# Minibinder mutations against a DUF3768 domain-containing protein

The target is a bacterial DUF3768 domain-containing protein.

Target sequence: MNTEEITKIAALNDEYRRGTRFTVTRGVQEVIDFLGLIQAVRDYANFNEDNDPYGEHAFGKLDWYEETIYWKIDYYDQMLETWHSPLSPDCHRVLTIMLAEEY

Starting binder sequence: MKPLSIDEVDRLLERLSGDSEVKEYLKFSPDELTITFFENEDGNLVVLIEYIDEDGNKVIYTFEFDPDLNLVSVKVVVLR

Modelled complex:
């Protein structure tokens, strides 16, 4: 995959993360200032070669009070049977926010 | 259904942060919640919350707010 394609994937993932749909785990539901955490994930920008080696912006880690939080974007087809390109308009993204110990 | 802007979602999140009403409806924290924000055909803002309960039923809560962010309805549907 070339740099232009990776840049497009990152932009699509950034747009999706700031969008209108996401999933949270049990541990995340009970954190201090749960809704503030959701906003922090939406504003997340701490990408570098150590934590985002493929440059896709599909995973992140942040500290939230005494918790370590992970978030990730997974790519599915509608039938969950085959991989779908993250560049495809038919790709179904799922954003999940979880505690590090729930990963 | 119309997708909300980033600003509209941020306003809804701020409105919810000072209100325990949503948390009251989710006292039995499920393994995962899926949360969706959208604007309905009446121009009201909707927070949709979906999960699978301990019996395997799909539960759907719909919180509807008017454009001034007053709560106008709460609905629950259980799909067996």
């Amino acid at each position: 995959m070339n740099t232009e394609e990776i840049t497009k994937i990152a932009a699509l993932n950034d747009e999706y993360r700031r969008g209108t749909r996401f999933t949270v785990t049990r541990g995340v539901q009970e954190v201090i200032d749960f809704l503030g955490l959701i906003q922090a994930v939406r504003d997340y920008a701490n990408f570098n070669e150590d934590n985002d080696p493929y440059g896709e912006h599909a995973f992140g880690k942040l500290d939230w009070y005494e918790e370590t939080i992970y978030w990730k974007i997974d790519y599915y087809d509608q039938m969950l049977e085959t991989w779908h390109s993250p560049l495809s308009p038919d790709c179904h993204r799922v954003l999940t926010i979880m505690l590090a110990e729930e990963y | 259904m119309k997708p909300l802007s980033i600003d509209e979602v941020d306003r809804l999140l701020e409105r919810l942060s000072g209100d325990s009403e949503v948390k009251e409806y989710l006292k039995f924290s499920p393994d995962e919640l899926t949360i969706t924000f959208f604007e309905n055909e009446d121009g009201n803002l909707v927070v949709l919350i979906e999960y699978i309960d301990e019996d395997g039923n799909k539960v759907i809560y719909t919180f509807e707010f008017d454009p001034d962010l007053n709560l106008v309805s709460v609905k629950v549907v259980v799909l067996r």

All structures and binding effects described here come from computation, and none were measured.

## The loop leading into strand 1

Basically, P30A left predicted binding where it was. Binder P30, in the loop before strand 1, hydrogen bonded to target Q29 through its backbone, and alanine did the same. A hydrogen bond from binder S29 to target E30 disappeared at no evident cost. The starting design remained the reference, the best design so far and the base for the next mutant.

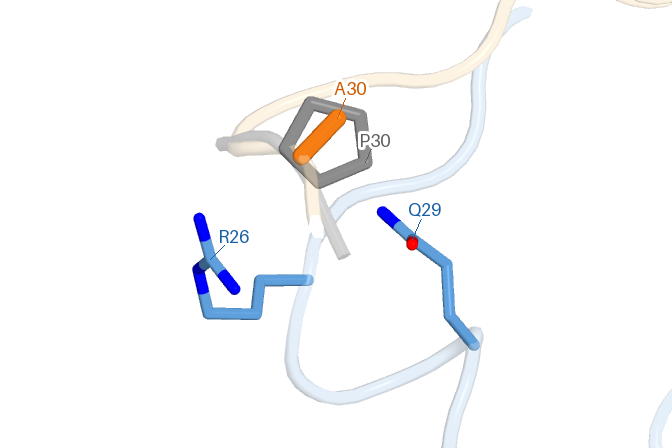
P30A near target R26 and Q29, with the old side chain in gray, the new one in orange and target residues in blue. In every panel, a dashed line is a polar contact in that particular model; the text follows the consensus of the predictions, so the two can differ.

Note on L33H: predicted binding fell sharply, and the mutation was dropped. Binder L33, on strand 1, paired its backbone with target V24 and packed against target V24 and Q29. Histidine kept these contacts, but binder D31 lost its salt bridge to target R26, and binder S29 its hydrogen bond to target E30. A polar ring was probably a poor substitute for an aliphatic side chain beside the target's valine.

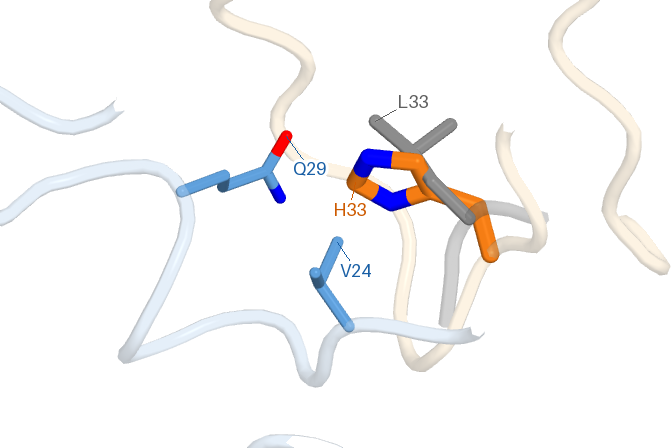
L33H with target V24 and Q29.

## The start of helix 1, the loop and strand 2

As far as binding the target went, I6P was predicted to be beneficial. Binder I6, near the start of helix 1, lay against target R18. Proline kept that contact and added a backbone hydrogen bond to target R42. Further along the helix, binder V9 reached target T20, and binder D10 both packed against and hydrogen bonded to target Q39. Proline is well tolerated in a helix's first turn, and its rigidity may have seated this one better. I6P became the reference.

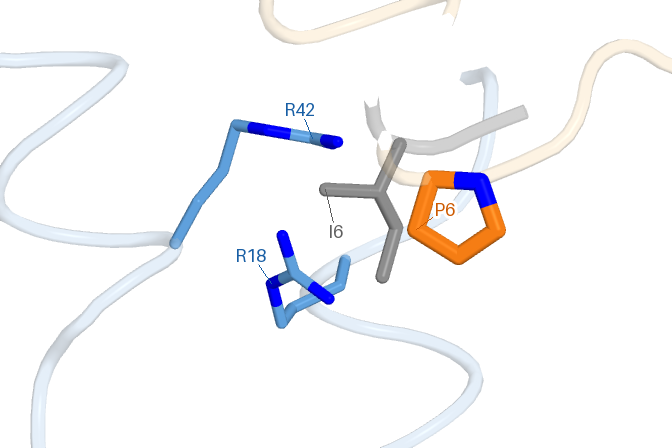
I6P with target R18 and R42.

Basically, P30A on this new background moved predicted binding nowhere. The proline now also rested against target Q29, and alanine gave that up while keeping the backbone hydrogen bond. Binder S29 lost its backbone bond to target R26, and binder I35 its contact with target F34. The ring appeared dispensable, but with nothing gained the reference kept P30.

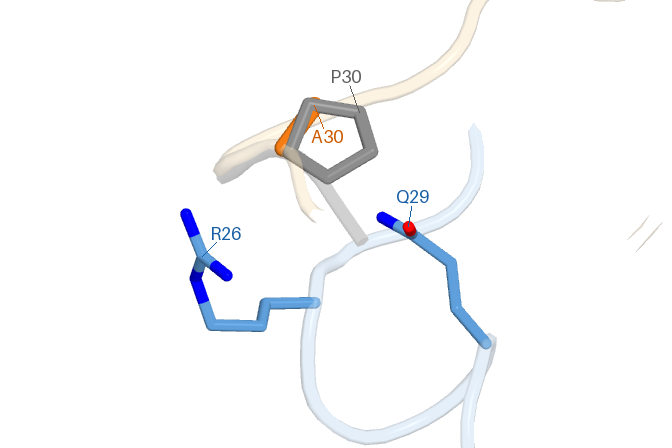
P30A on the I6P background, with target R26 and Q29.

Note on E50V: computed binding stayed put. Binder E50, on strand 2, formed a salt bridge with target R21, whereas valine made no steady contact with the target. The bridge apparently added little, as is common for charge pairs open to water. The reference was unchanged.

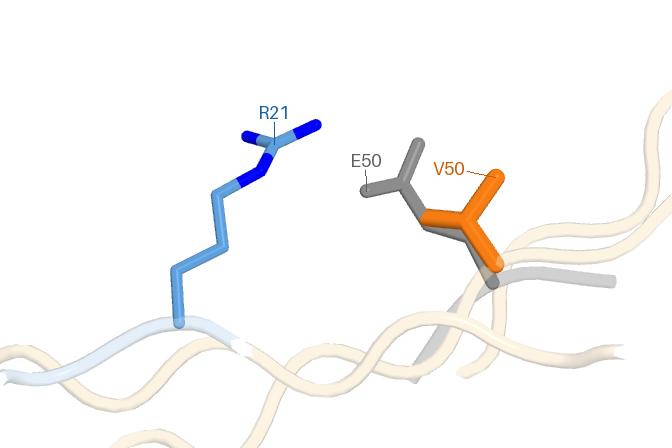
E50V with target R21.

For binding the target, V9I was predicted to be detrimental and was not kept. Binder V9, on helix 1, sat against target T20 and R42. Isoleucine touched both and reached target G19 as well, so lost contacts at this position did not explain the decline. The extra methyl group may have crowded a space that valine already filled.

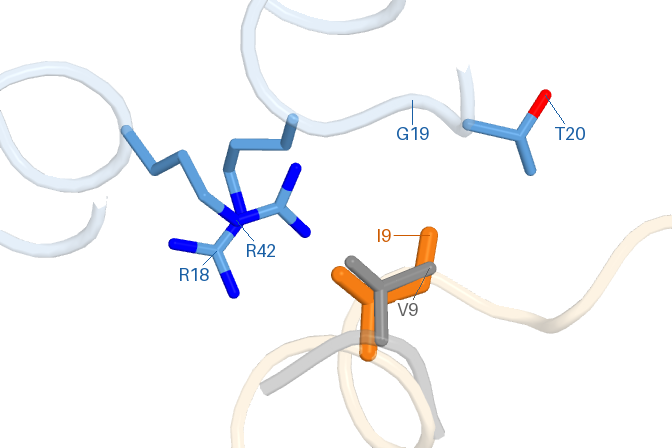
V9I with target R18, G19, T20 and R42.

Basically, P6N pushed predicted binding downward, so proline stayed. Asparagine offered a side-chain hydrogen bond to target R42, but lost the proline's backbone bond to that residue and its packing against target R18. Contacts shifted along the helix too: binder V9 left target T20 and binder S17 left target L35, while binder L13 met target L35 and Q39. A more flexible, polar residue seemed less able to hold the helix start in place.

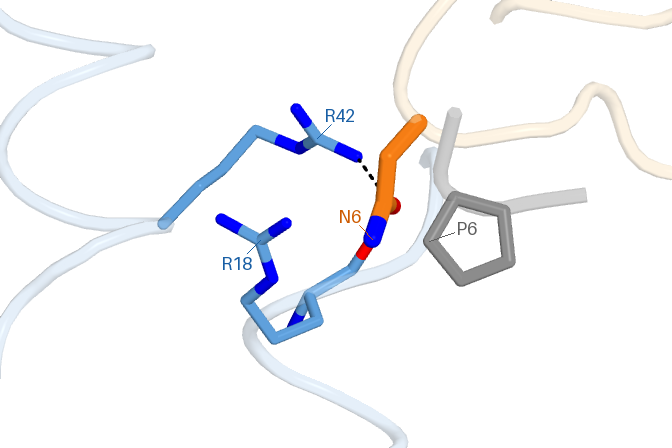
P6N with target R18 and R42.

## Along strand 1

Note on L33I: predicted binding held level, and the reference kept leucine. Isoleucine preserved the backbone pairing with target V24 and the packing against target V24 and Q29, although binder P30 no longer leaned on target Q29. Read alongside L33H, this suggested that aliphatic character mattered more here than the exact branching.

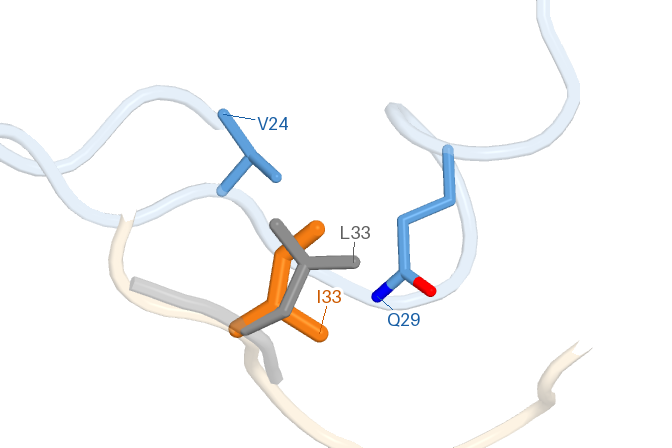
L33I with target V24 and Q29.

As far as modelled binding went, F37R was severely detrimental and was rejected. Binder F37 paired its backbone with target T20 and laid its ring against target T20 and F22. Arginine retained only the backbone bond, and the binder shifted on the target. Binder P6 lost its contacts with target R18 and R42, and binder V9 came away from target T20. Putting a charge beside the target's phenylalanine probably unsettled a nonpolar patch that also supported the helix.

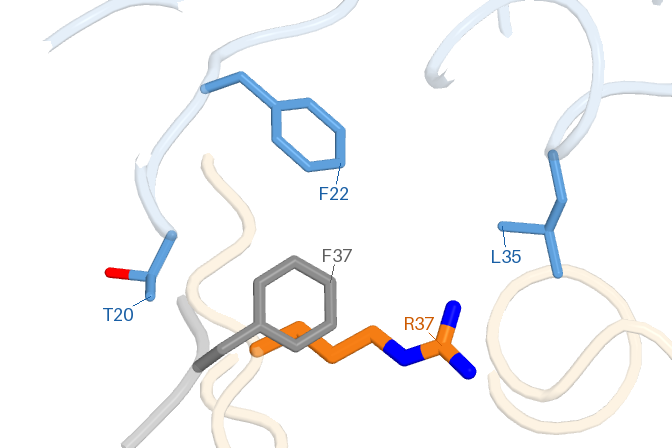
F37R with target T20, F22 and L35.

Basically, E32K made no real difference to predicted binding and was not adopted. Binder E32, on strand 1, packed against target T23, and lysine did likewise. Since reversing the charge had so little effect, the contact probably relied on the hydrocarbon stem that both side chains share.

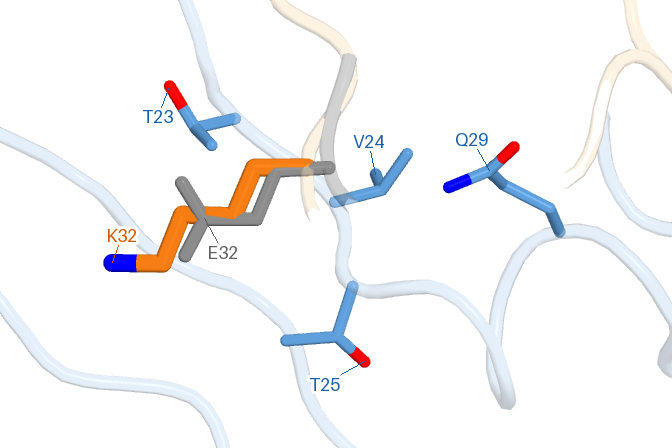
E32K with target T23, V24, T25 and Q29.

Note on F37I: predicted binding went down, and phenylalanine was retained. Isoleucine kept the backbone bond to target T20 but packed against neither target T20 nor F22, and binder P30 also lost its packing with target Q29. Being hydrophobic was apparently not enough, perhaps because the shorter, branched side chain could not cover the same surface as a flat ring.

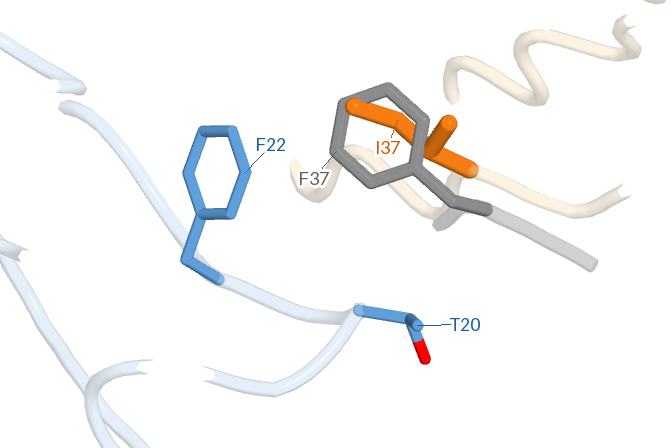
F37I with target T20 and F22.

## The binder's N-terminal end

In terms of expected binding, V9Y was detrimental and was discarded. Tyrosine still touched target R42 but lost the valine's contact with target T20. Binder P6 came away from target R18 and R42, and binder D10 lost its hydrogen bond to target Q39. With contacts lost on both sides of it, the large ring looked like a wedge between helix and target.

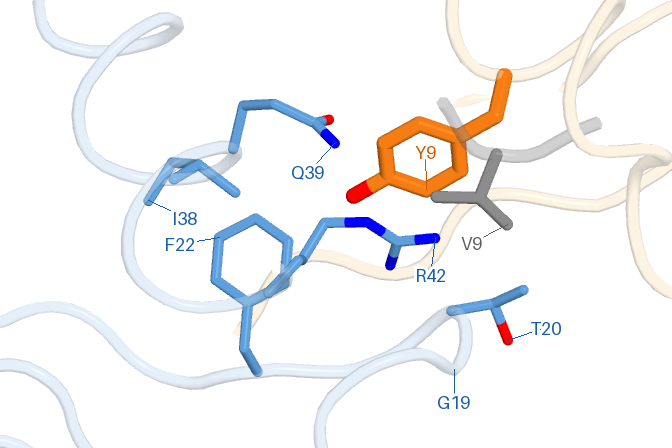
V9Y with target G19, T20, F22, I38, Q39 and R42.

Basically, V9S lowered predicted binding, leaving valine in the reference. Serine exchanged the packing against target T20 and R42 for a hydrogen bond to target R42, and binder P6 lost touch with target R18. Both larger residues and a smaller, polar one had now fared worse, which pointed to a snug nonpolar site of about valine's size.

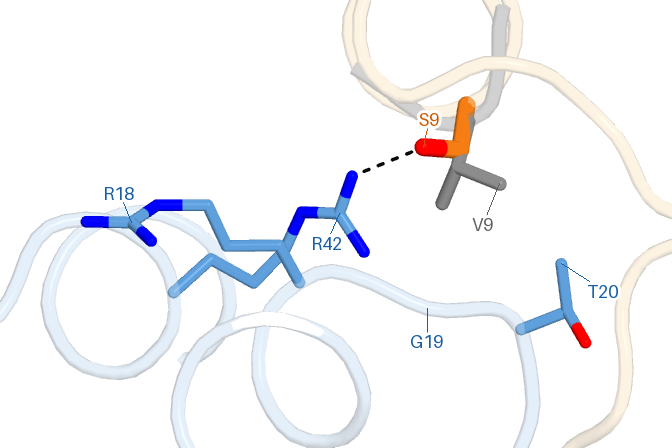
V9S with target R18, G19, T20 and R42.

Note on P6S: computed binding declined, and the mutation was set aside. Serine kept the backbone bond to target R42 and added hydrogen bonds to target R18 and R42, including to the backbone of R18. It lost the proline's packing against target R18, and binder S17 left target L35. As with asparagine, new polar contacts did not make up for the missing ring, which fitted the idea that proline contributed through shape and rigidity.

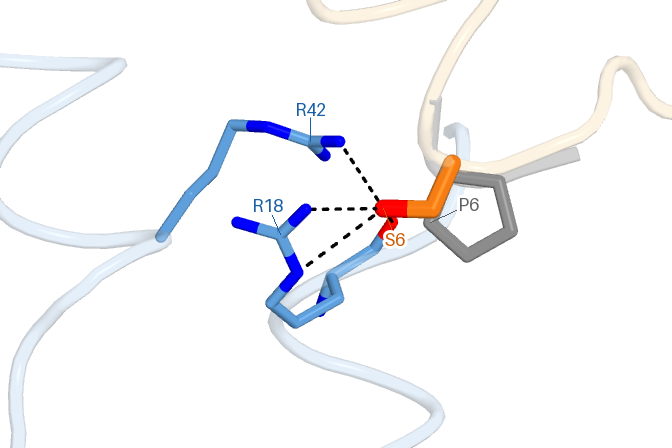
P6S with target R18 and R42.

As far as binding the target went, L4A was predicted to be beneficial. Binder L4, in the loop before helix 1, only grazed target T20, as did alanine, so the differences lay elsewhere. Binder L13 gained packing against target L35 and Q39, and binder L16 against target L35. Meanwhile packing was lost between binder P6 and target R18, binder V9 and target T20, and binder D10 and target Q39. Trimming the leucine may have let the far end of the helix settle toward the target, though the contacts did not establish a cause. L4A+I6P became the reference.

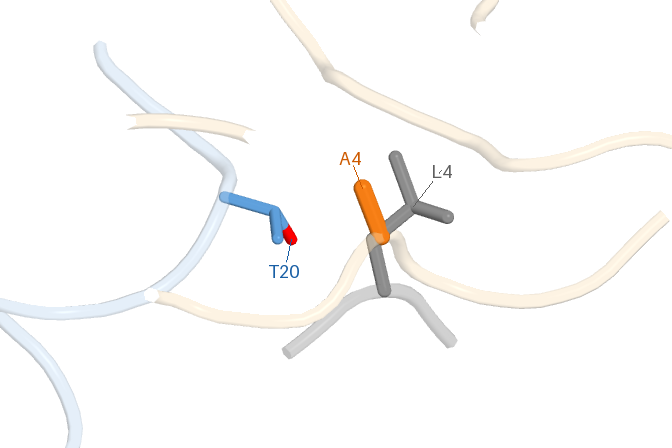
L4A with target T20.

## Strand 1 and the middle of helix 1

Basically, I35E sent predicted binding steeply downward and was rejected. Binder I35, in the middle of strand 1, paired its backbone with target F22 and packed against target F34. The mutant could not be placed reliably on the target, so its contacts were unknown. Burying a carboxylate beside an aromatic residue would be costly, and this was a likely reason for the drop.

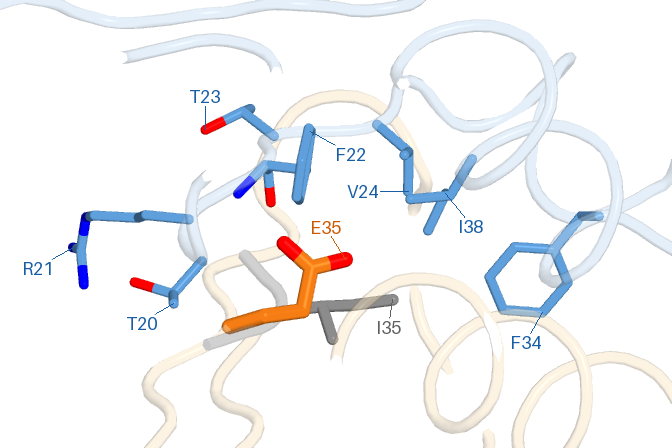
I35E laid onto the reference's pose, with target T20, R21, F22, T23, V24, F34 and I38.

Note on D10E: predicted binding stayed about the same, and aspartate was kept. Binder D10 formed salt bridges with target R18 and R42 and a hydrogen bond with target Q39, but also sat near the like charge of target D43. Glutamate merely packed against target Q39, and binder G18 lost a backbone bond to target D33. Relief from repulsion may have offset the lost attractions, or these polar contacts may have been worth little to begin with.

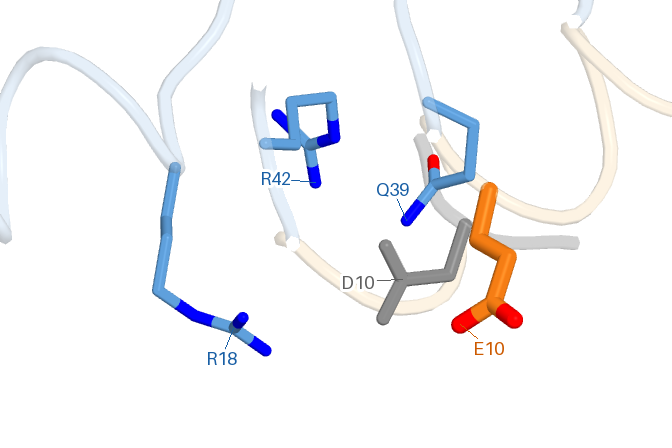
D10E with target R18, Q39 and R42.

For predicted binding, F37M was strongly detrimental and was not carried forward. Methionine, like arginine and isoleucine, held the backbone bond to target T20 without reproducing the packing against target T20 and F22. Binder D10 also lost its salt bridge to target R18, and binder L13 its contact with target L35. Even a long nonpolar chain seemed unable to stand in for the aromatic ring.

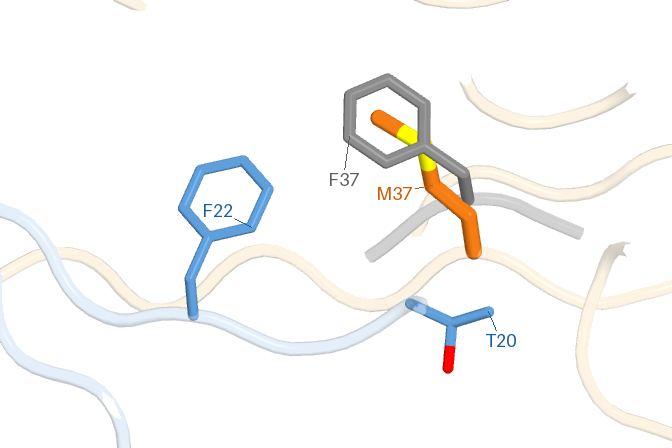
F37M with target T20 and F22.

Basically, L13Y pushed predicted binding far downward, so the reference stood. Binder L13, on helix 1, packed against target L35 and Q39. Tyrosine kept the contact with L35 but left Q39, touching target G36 and hydrogen bonding to target D33 instead. Back along the helix, binder P6 lost its backbone bond to target R42 and binder D10 its salt bridge to target R18. Accommodating the bulkier side chain probably pulled the helix out of position.

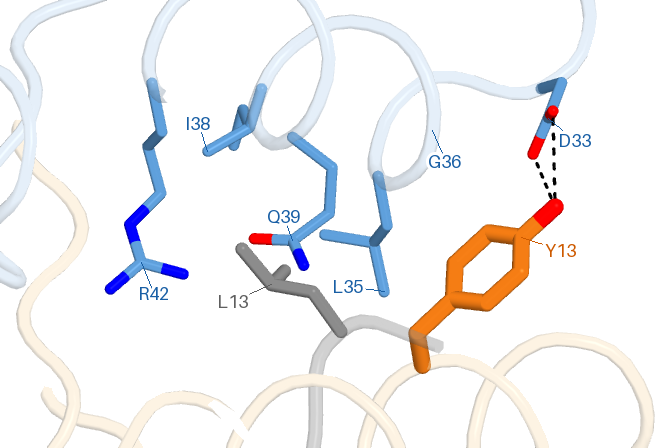
L13Y with target D33, L35, G36, I38, Q39 and R42.

## The whole complex

The best design overall was L4A+I6P. It was predicted to bind far better than the starting design, and its interface was modelled with confidence.

Final binder sequence: MKPASPDEVDRLLERLSGDSEVKEYLKFSPDELTITFFENEDGNLVVLIEYIDEDGNKVIYTFEFDPDLNLVSVKVVVLR

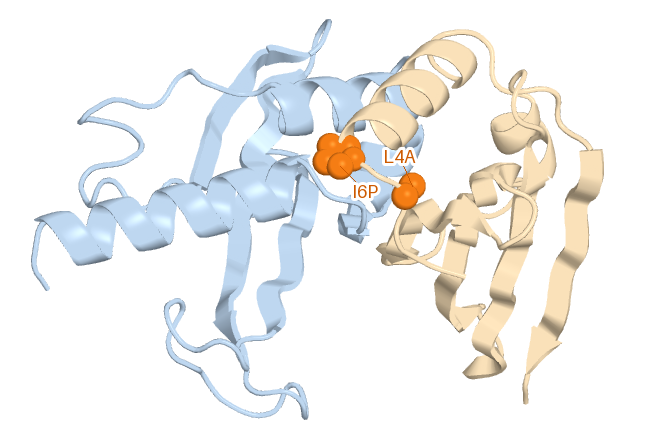
The final complex, with the target in pale blue, the binder in pale orange and the side chains that differ from the start as orange spheres.

## What the target wants from a binder

The predictions favored a binder strand that paired with the target's exposed strand edge, through backbone bonds from binder D31, L33, I35 and F37 to target R26, V24, F22 and T20, respectively. Nonpolar side chains along that strand appeared to carry much of the interface: leucine or isoleucine at binder position 33, isoleucine at 35 against target F34, and phenylalanine at 37 against target F22.

On helix 1, the predictions favored a close fit, with proline at binder position 6 and valine at 9 beside target R42, and leucine at 13 against target L35 and Q39. Just before the helix, alanine did better than leucine at position 4. Binder positions 10, 30, 32 and 50 tolerated the substitutions tried, even where a salt bridge was lost.

The changes to avoid, according to the predictions, were polar or charged residues at binder positions 33, 35 and 37, loss of the aromatic ring at 37, extra bulk at 9 or 13, and trading the nonpolar side chains at 6 or 9 for hydrogen bonds.